# Nanobody mutations against an actinomycete ABM domain protein

The target was an ABM domain-containing protein from Actinomycetes.

Target sequence: MSNTLVIIAGFVAKPGQEQRLRAELTAMIAPSLAEEGCLGYHPYTDPTRADRMIIVEEWTDAEALDHHFSLPHFKQVAAALNEILAEPFSLRRLTDVPG

Starting nanobody, numbered sequentially along the chain: EVQLVESGGGLVQPGGSLTLSCAASGFTFSVAYMAWYRQAPGKKRELVAGIYPGDVTNYDDSVKGRFTISRDNAKNSVYLQMNSLRAEDTAVYYCARQTKYSDPDTNYVWGQGTLVTVSS

Co-folded model of the target and the binder:
């Protein structure tokens, strides 16, 4: 049954902060994948924009995602990104297409 | 449809306090970055405070220590506690939600605004 939660997180670095953004998001991978409810946590770059990254995340349910938001590694990176990002990062839940 | 409805503005004396509220609907609130912006007459709309999931916050330097942003995911609401108000805090305050995840020129969805006037 496809009851998992799929999230796309979007990030845009300030000019000159692209390498720091990549480092911060790379550092999120291992701690996030170690969380019991994390099914996938994969950052990607944009081949046409060095300042942009996304993360495709998959979680067993909403409680697992809420737990992720409560953990120090999430909070620490989210706070660090205040200095790195041109805009606040976004999180979007994807839903199945009905039918 | 996405809707953001601000309330709690009013007239207050310098040194006073107000709490602004924003009721949200039409999107998954619990994963959204939510923010308060303000616009004084003749000025551009400026960030006051923002809040990520997990209660990670950011503040404009002019309001640090005086304002506190918070969220209640069960009520789909974001709040701005404003203390030690000053005349320069006079503005229309807007609740805002970021609408796109990958565009630095991202359109925001805005409420209608709530007026805060700080005057003797």
């Amino acid at each position: 049954m496809s009851n998992t939660l799929v999230i796309i997180a979007g990030f845009v670095a300030k000019p000159g902060q692209e390498q720091r953004l990549r480092a911060e998001l790379t550092a999120m991978i291992a701690p996030s994948l170690a969380e019991e409810g994390c099914l996938g946590y994969h950052p990607y770059t944009d081949p046409t924009r060095a300042d942009r990254m996304i993360i495709v995340e998959e979680w067993t349910d909403a409680e697992a995602l809420d737990h992720h938001f409560s953990l120090p590694h999430f909070k620490q990176v989210a706070a660090a990104l205040n200095e790195i990002l041109a805009e606040p990062f976004s999180l979007r839940r994807l839903t199945d297409v009905p039918g | 449809e996405v809707q953001l409805v601000e309330s709690g503005g009013g007239l207050v004396q310098p040194g006073g306090s107000l709490t602004l509220s924003c009721a949200a609907s039409g999107f998954t609130f619990s994963v959204a970055y939510m923010a308060w912006y303000r616009q004084a007459p003749g000025k551009k709309r400026e960030l006051v405070a923002g809040i990520y999931p997990g209660d990670v916050t950011n503040y404009d330097d002019s309001v640090k220590g005086r304002f506190t942003i918070s969220r209640d995911n069960a009520k789909n609401s974001v709040y701005l506690q404003m203390n030690s108000l000053r005349a320069e805090d006079t503005a229309v305050y807007y609740c805002a939600r970021q609408t796109k995840y990958s565009d630095p020129d991202t359109n925001y969805v805005w409420g209608q605004g709530t007026l805060v006037t700080v005057s003797s």

All structures and binding outcomes here were computed, and none was measured.

## CDR1, CDR2 and the target surface around Phe69 and Pro88

The first design, Tyr52Ile/Pro53Val/Asp103Glu, was strongly disfavored by the calculation relative to the starting nanobody, which remained the reference. In the binder's CDR2, Tyr52 had rested on target Pro88 and Phe89 and hydrogen-bonded to the Phe89 backbone, while Pro53 lay against target Phe69 and Leu91. Asp103, in CDR3, had no consistent partner. The variant could not be placed reliably on the target. Losing the two CDR2 rings was a plausible cause, although no mutation was isolated.

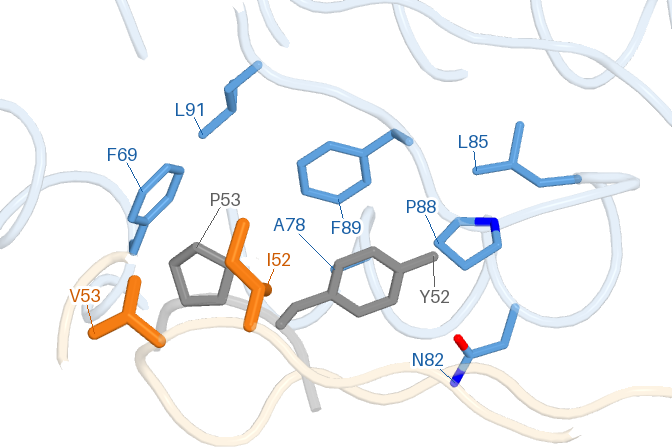
Tyr52Ile/Pro53Val near target Phe69, Pro88, Phe89 and Leu91, with old side chains in gray, new ones in orange and target residues in blue. In every panel, a dashed line is a polar contact in that particular model; only those that persist from model to model count as bonds in the text.

Val31Ile, in CDR1, increased predicted affinity and became part of the reference. Valine had touched target Phe69 and Leu91. Isoleucine kept both and extended to target Arg92 and Arg93, while binder Pro53 lost its contact with Leu91. The extra carbon probably let this position cover more of the target strand while still suiting the hydrophobic patch.

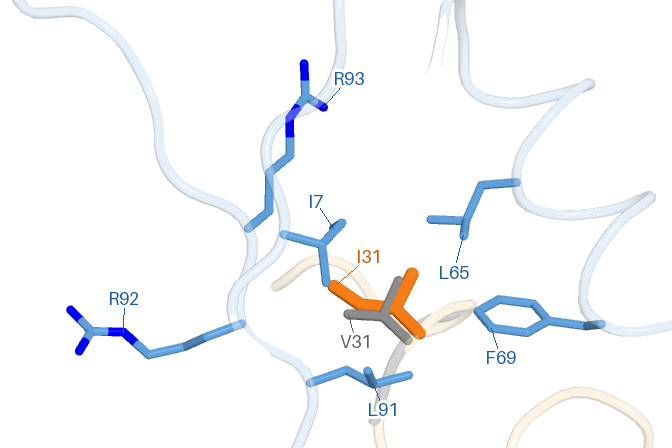
Val31Ile beside target Phe69, Leu91, Arg92 and Arg93.

With Tyr52Phe/Asp103Pro/Pro104Leu, the modelled interaction got much weaker. Binder Phe52 still lay on target Pro88 and Phe89, but without a hydroxyl it could not hydrogen-bond to the Phe89 backbone. In CDR3, Asp103 had only grazed target Glu87, Pro104 had no steady partner, and neither replacement engaged the target. The missing hydrogen bond was the clearest suspect, though moving a proline could also have distorted CDR3.

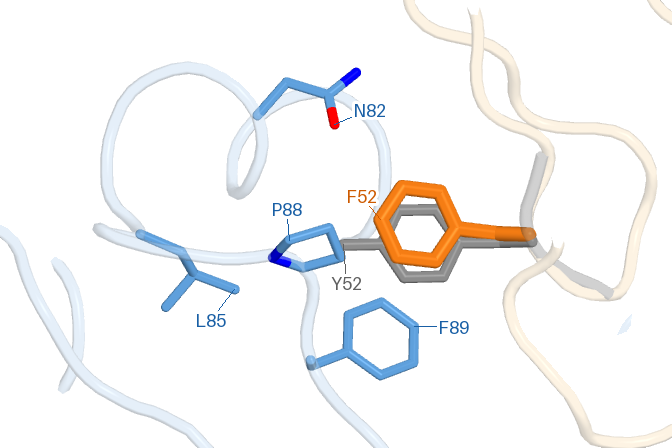
Tyr52Phe with target Asn82, Leu85, Pro88 and Phe89.

Pro53Asp was predicted to be very harmful. The CDR2 proline had sat against target Phe69, and the aspartate variant yielded no trustworthy complex. A carboxylate is costly to bury beside an aromatic ring. Since nonpolar valine had also appeared here in a disfavored design, the proline's shape and restraint of the loop may have mattered as well.

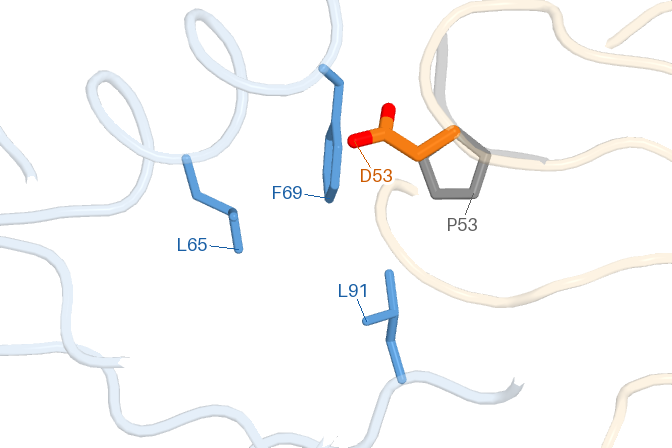
Pro53Asp, overlaid on the earlier design's pose, near target Leu65, Phe69 and Leu91.

## CDR3 and the residues flanking binder Tyr52

Ser102Lys left predicted affinity about where it was and was not adopted. The backbone of this CDR3 serine had hydrogen-bonded to target Arg52, whereas lysine made no lasting contact. That bond apparently contributed little.

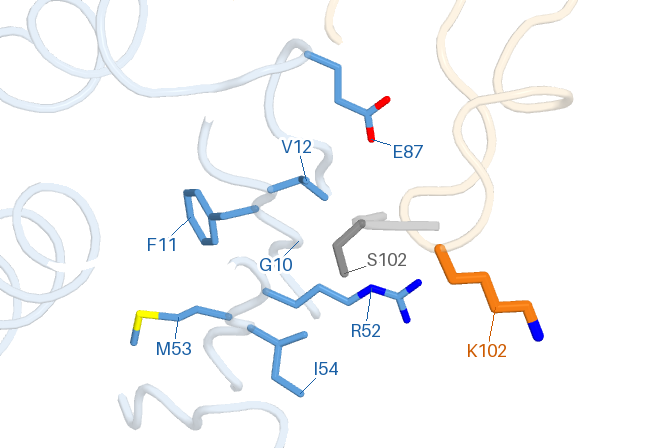
Ser102Lys near target Val12, Arg52, Ile54 and Glu87.

For Tyr33Leu/Tyr101Asp/Thr106Gly, predicted affinity decreased sharply. Tyr33 in CDR1 had leaned on target Pro88. In CDR3, Tyr101 had covered target Gly10 and Ile54, and Thr106 had brushed target Glu87. The design removed two aromatic rings and added a flexible glycine, and with no dependable pose their effects could not be separated in this design.

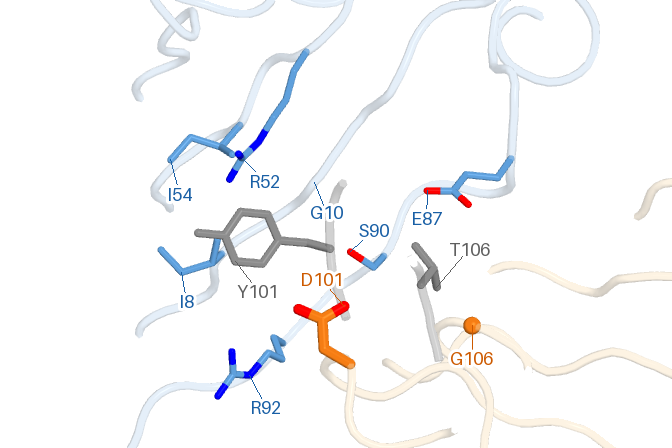
Tyr101Asp/Thr106Gly, overlaid on the earlier design's pose, with target Gly10, Arg52, Ile54 and Glu87.

Gly54Met made the modelled interaction far weaker. This CDR2 glycine had been just within reach of target Phe69 and Lys75, and the variant found no convincing placement. Methionine may have been too bulky for the space, or the turn may have needed backbone angles that glycine adopts most easily.

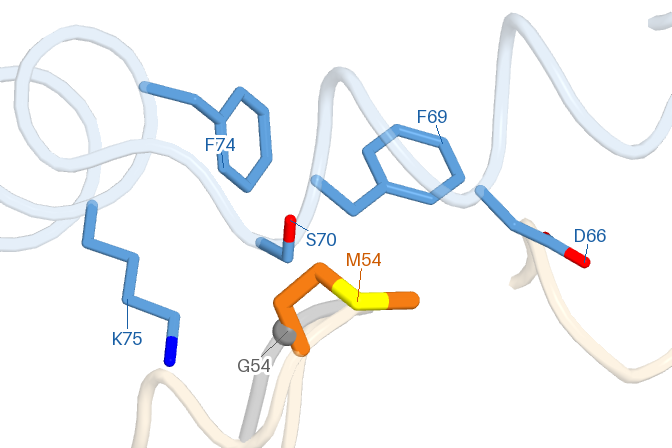
Gly54Met, overlaid on the earlier design's pose, beside target Phe69, Phe74 and Lys75.

Asn58Asp/Tyr101Asp/Thr106Ser was predicted to be harmless, with no gain to displace the reference. In CDR2, Asp58 settled against target Asn82, which asparagine had scarcely reached. In CDR3, Asp101 traded the tyrosine's packing on target Gly10 and Ile54 for a salt bridge to target Arg52, and Ser106 lost the faint contact with target Glu87. Gains and losses may have cancelled, or all may have been small.

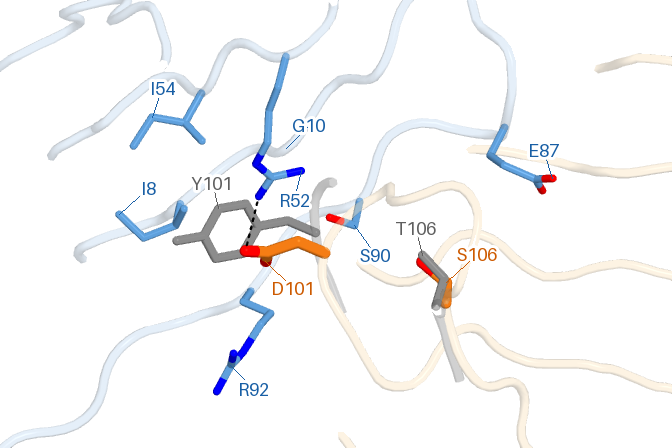
Tyr101Asp/Thr106Ser with target Gly10, Arg52, Ile54 and Glu87.

Tyr33Leu on its own was heavily disfavored by the calculation. With the CDR1 ring gone from target Pro88, no reliable complex emerged. Aromatic faces pack well against proline, and branched leucine probably could not offer the same flat surface. This mutation alone could account for the earlier Tyr33Leu/Tyr101Asp/Thr106Gly result.

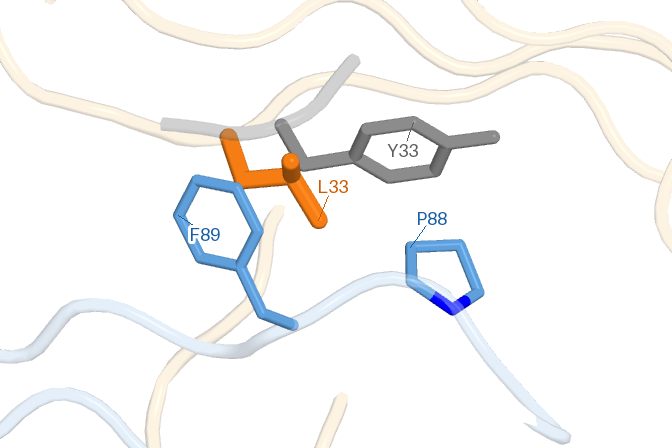
Tyr33Leu next to target Pro88 and Phe89.

## CDR3 and the target's strands

Thr99Gln made no appreciable difference to the modelled interaction. Neither residue held a contact with the target from this CDR3 position, so the longer amide side chain seemed to have nothing to engage.

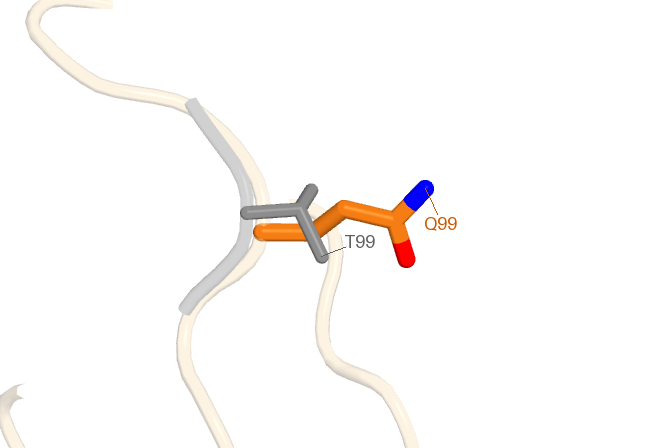
Thr99Gln, with no target residue close enough to be drawn.

The calculation was indifferent to Ser102Gln, and the reference still carried only Val31Ile. The serine's backbone hydrogen bond to target Arg52 gave way to a glancing contact with the same residue. As with lysine, the bond appeared dispensable.

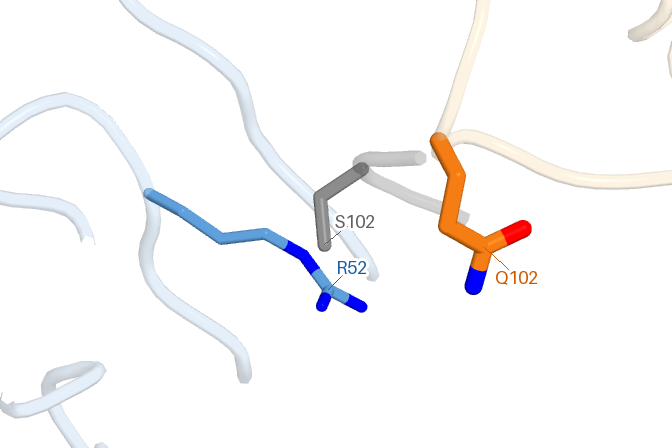
Ser102Gln beside target Arg52, with the old binder superimposed on the new pose.

Lys100Glu was predicted to be helpful and joined Val31Ile in the reference. The CDR3 lysine had made only marginal contact with target Ser90, whereas glutamate formed a salt bridge with target Arg92. Reversing the charge probably turned an unfavorable approach to that arginine into an attraction.

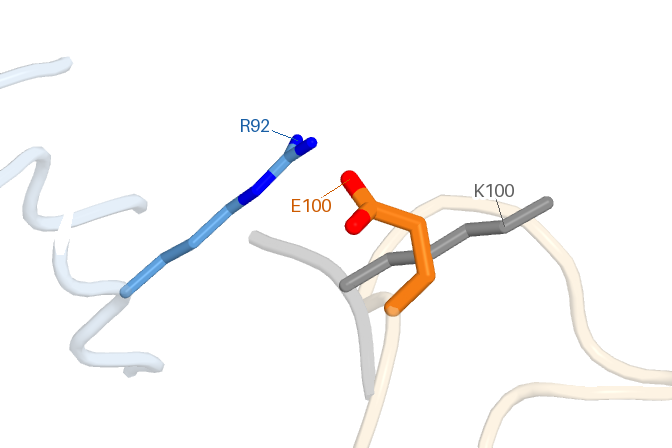
Lys100Glu and target Arg92.

Tyr101Asp, now tested alone, left predicted affinity essentially unchanged. In the updated reference, binder Tyr101 lay across target Gly10, Phe11, Val12 and Arg52. Aspartate kept none of this and did not repeat its earlier salt bridge, and binder Gln98 also stopped packing on target Pro88. The contacts did not explain why these losses cost so little.

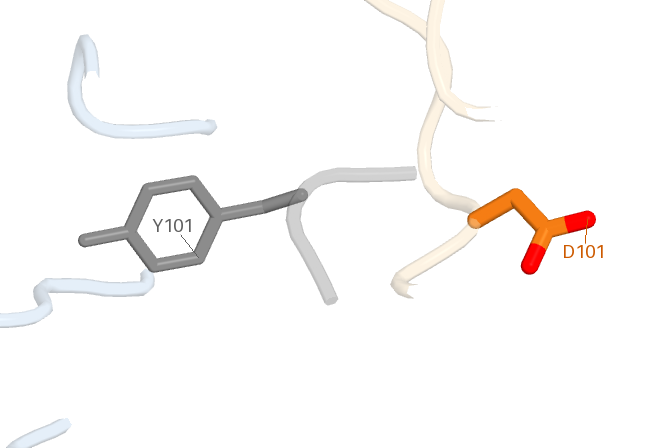
Tyr101Asp, with the old binder superimposed on the new pose and no target residue near enough to draw.

Ser102Trp was neither favored nor disfavored by the calculation, and was set aside. Serine had no stable partner in this reference, while tryptophan reached target Val12 and Ile54. The indole suited those nonpolar strand residues chemically, but the added packing brought no evident benefit.

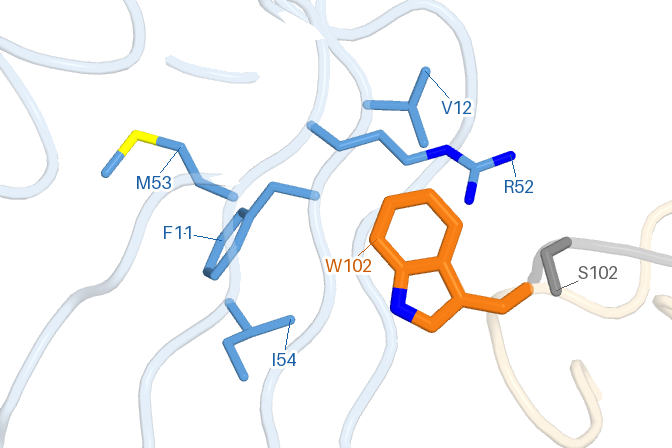
Ser102Trp with target Val12, Arg52 and Ile54.

Tyr101Gly was predicted to be harmless, and the reference stayed as it was. Removing the side chain erased the contacts with target Gly10, Phe11, Val12 and Arg52. Together with the aspartate result, this suggested that binder Tyr101 supplied little net binding energy despite the surface it covered.

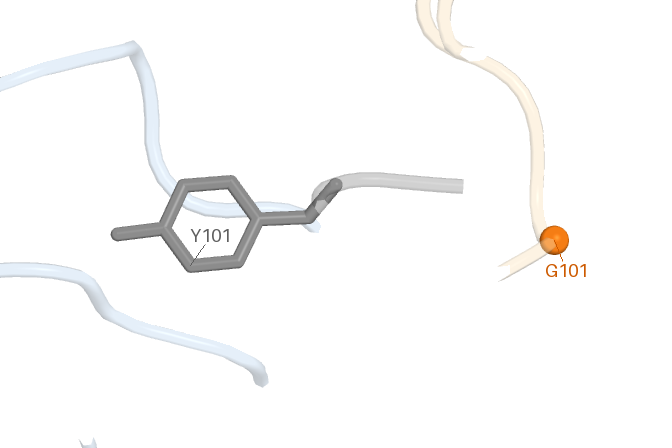
Tyr101Gly, with the old binder superimposed on the new pose and no target residue within drawing range.

## The target's Glu87 to Ser90 segment and neighboring sheet

With Gln98Arg the modelled interaction got stronger, and the mutation was carried forward alongside Val31Ile/Lys100Glu. The CDR3 glutamine had hydrogen-bonded to the backbone of target Pro88 and packed against Pro88 and Ser90. Arginine retained only the hydrogen bond, so direct contacts did not explain the gain. Longer-range attraction to nearby target Glu87 was possible, but no salt bridge was seen.

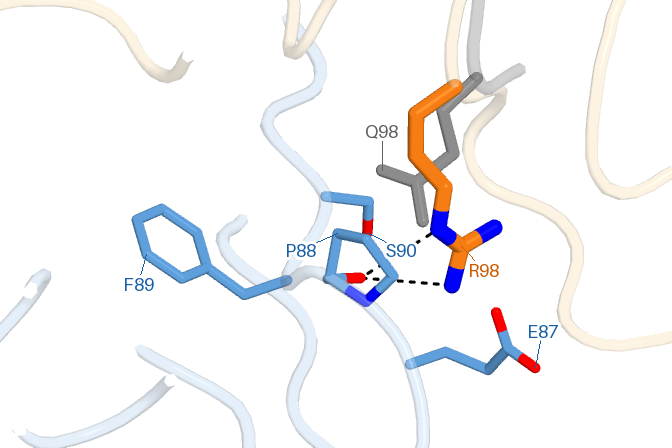
Gln98Arg alongside target Glu87, Pro88, Phe89 and Ser90.

Tyr52Trp/Arg98His/Thr99Gln decreased predicted affinity and was not kept. Binder Trp52 contacted target Ala78, Leu81, Leu85 and Phe89 and hydrogen-bonded to target Asn82, but gave up the tyrosine's Pro88 packing and its bond to the Phe89 backbone. Binder His98 kept the bond to the target Pro88 backbone and rested on Glu87 and Pro88, while binder Gln99 lost a slight contact with target Ser90. Elsewhere, binder Tyr33 and Pro53 gained contact with target Phe89, and the backbone of binder Gly54 lost its hydrogen bond to target Lys75.

Thr99Gln had been neutral alone, so the likelier causes were the altered CDR2 hydrogen bonds or the loss of the arginine's charge. The additional packing evidently did not compensate.

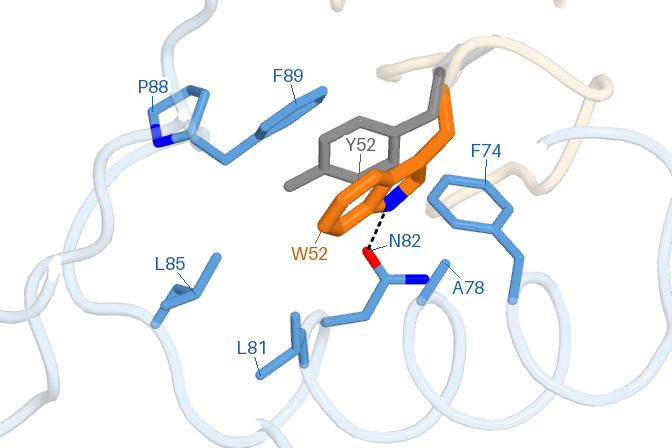
Tyr52Trp among target Ala78, Leu81, Asn82, Leu85, Pro88 and Phe89.

Tyr101Asp/Ser102Trp/Asp105Glu, all in CDR3, was favored by the calculation and became the reference. Binder Ser102 had only skimmed target Val12 and Arg52, whereas tryptophan spread over target Gly10, Val12, Arg52 and Ile54. Binder positions 101 and 105 had no steady contacts before or after. The tryptophan made the visible difference, but Ser102Trp and Tyr101Asp had each been neutral on an earlier reference, and Asp105Glu was never tested alone. A smaller neighbor may have helped the indole settle, but the gain could be assigned only to the combination.

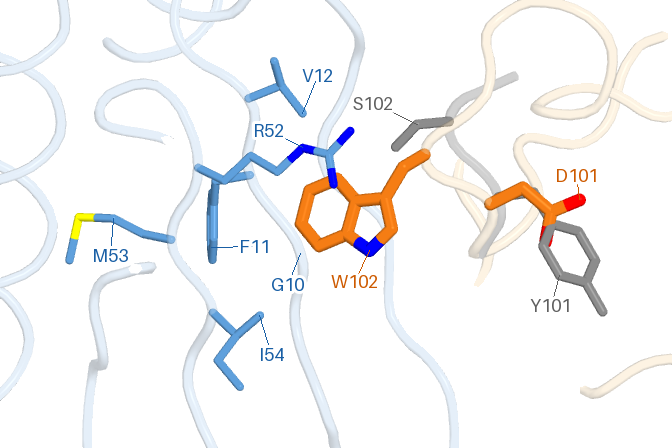
Tyr101Asp/Ser102Trp with target Gly10, Val12, Arg52 and Ile54.

## The whole interface

The best design carried Val31Ile/Gln98Arg/Lys100Glu/Tyr101Asp/Ser102Trp/Asp105Glu. Its modelled interaction was far stronger than that of the starting nanobody, and its interface was predicted with confidence.

Final sequence: EVQLVESGGGLVQPGGSLTLSCAASGFTFSIAYMAWYRQAPGKKRELVAGIYPGDVTNYDDSVKGRFTISRDNAKNSVYLQMNSLRAEDTAVYYCARRTEDWDPETNYVWGQGTLVTVSS

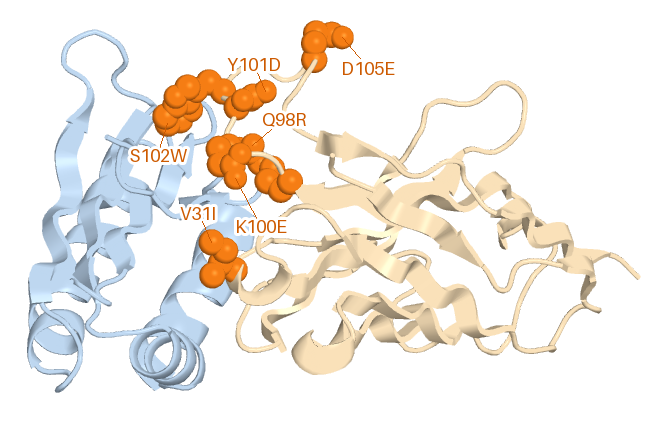
The final complex, with the target in pale blue, the binder in pale orange and side chains that differ from the start as orange spheres.

The predictions favored a binder anchored on target Pro88 and Phe89 by Tyr33 and Tyr52, with the Tyr52 hydroxyl bonding to the target backbone. At the target's Phe69 and Leu91 patch, they preferred isoleucine to valine at binder position 31, together with an intact Pro53 and Gly54 turn. Binder Val56 lay against target Lys75, Ala78 and Ala79 in both the starting and final complexes, but was never varied.

In CDR3, the calculation favored arginine at position 98, bonded to the target Pro88 backbone, and glutamate at position 100, near target Arg92. A large aromatic at binder position 102, over target Val12 and Ile54, was favored only in combination. Binder positions 99 and 101 tolerated the single mutations tried.

The changes to avoid, by these predictions, were leucine in place of the binder's Tyr33 ring, a negative charge at Pro53 and bulk at Gly54. Every design that replaced binder Tyr52 was also disfavored, although each carried other mutations. Overall, the predictions favored preserving these close-fitting anchors and adjusting size and charge around them.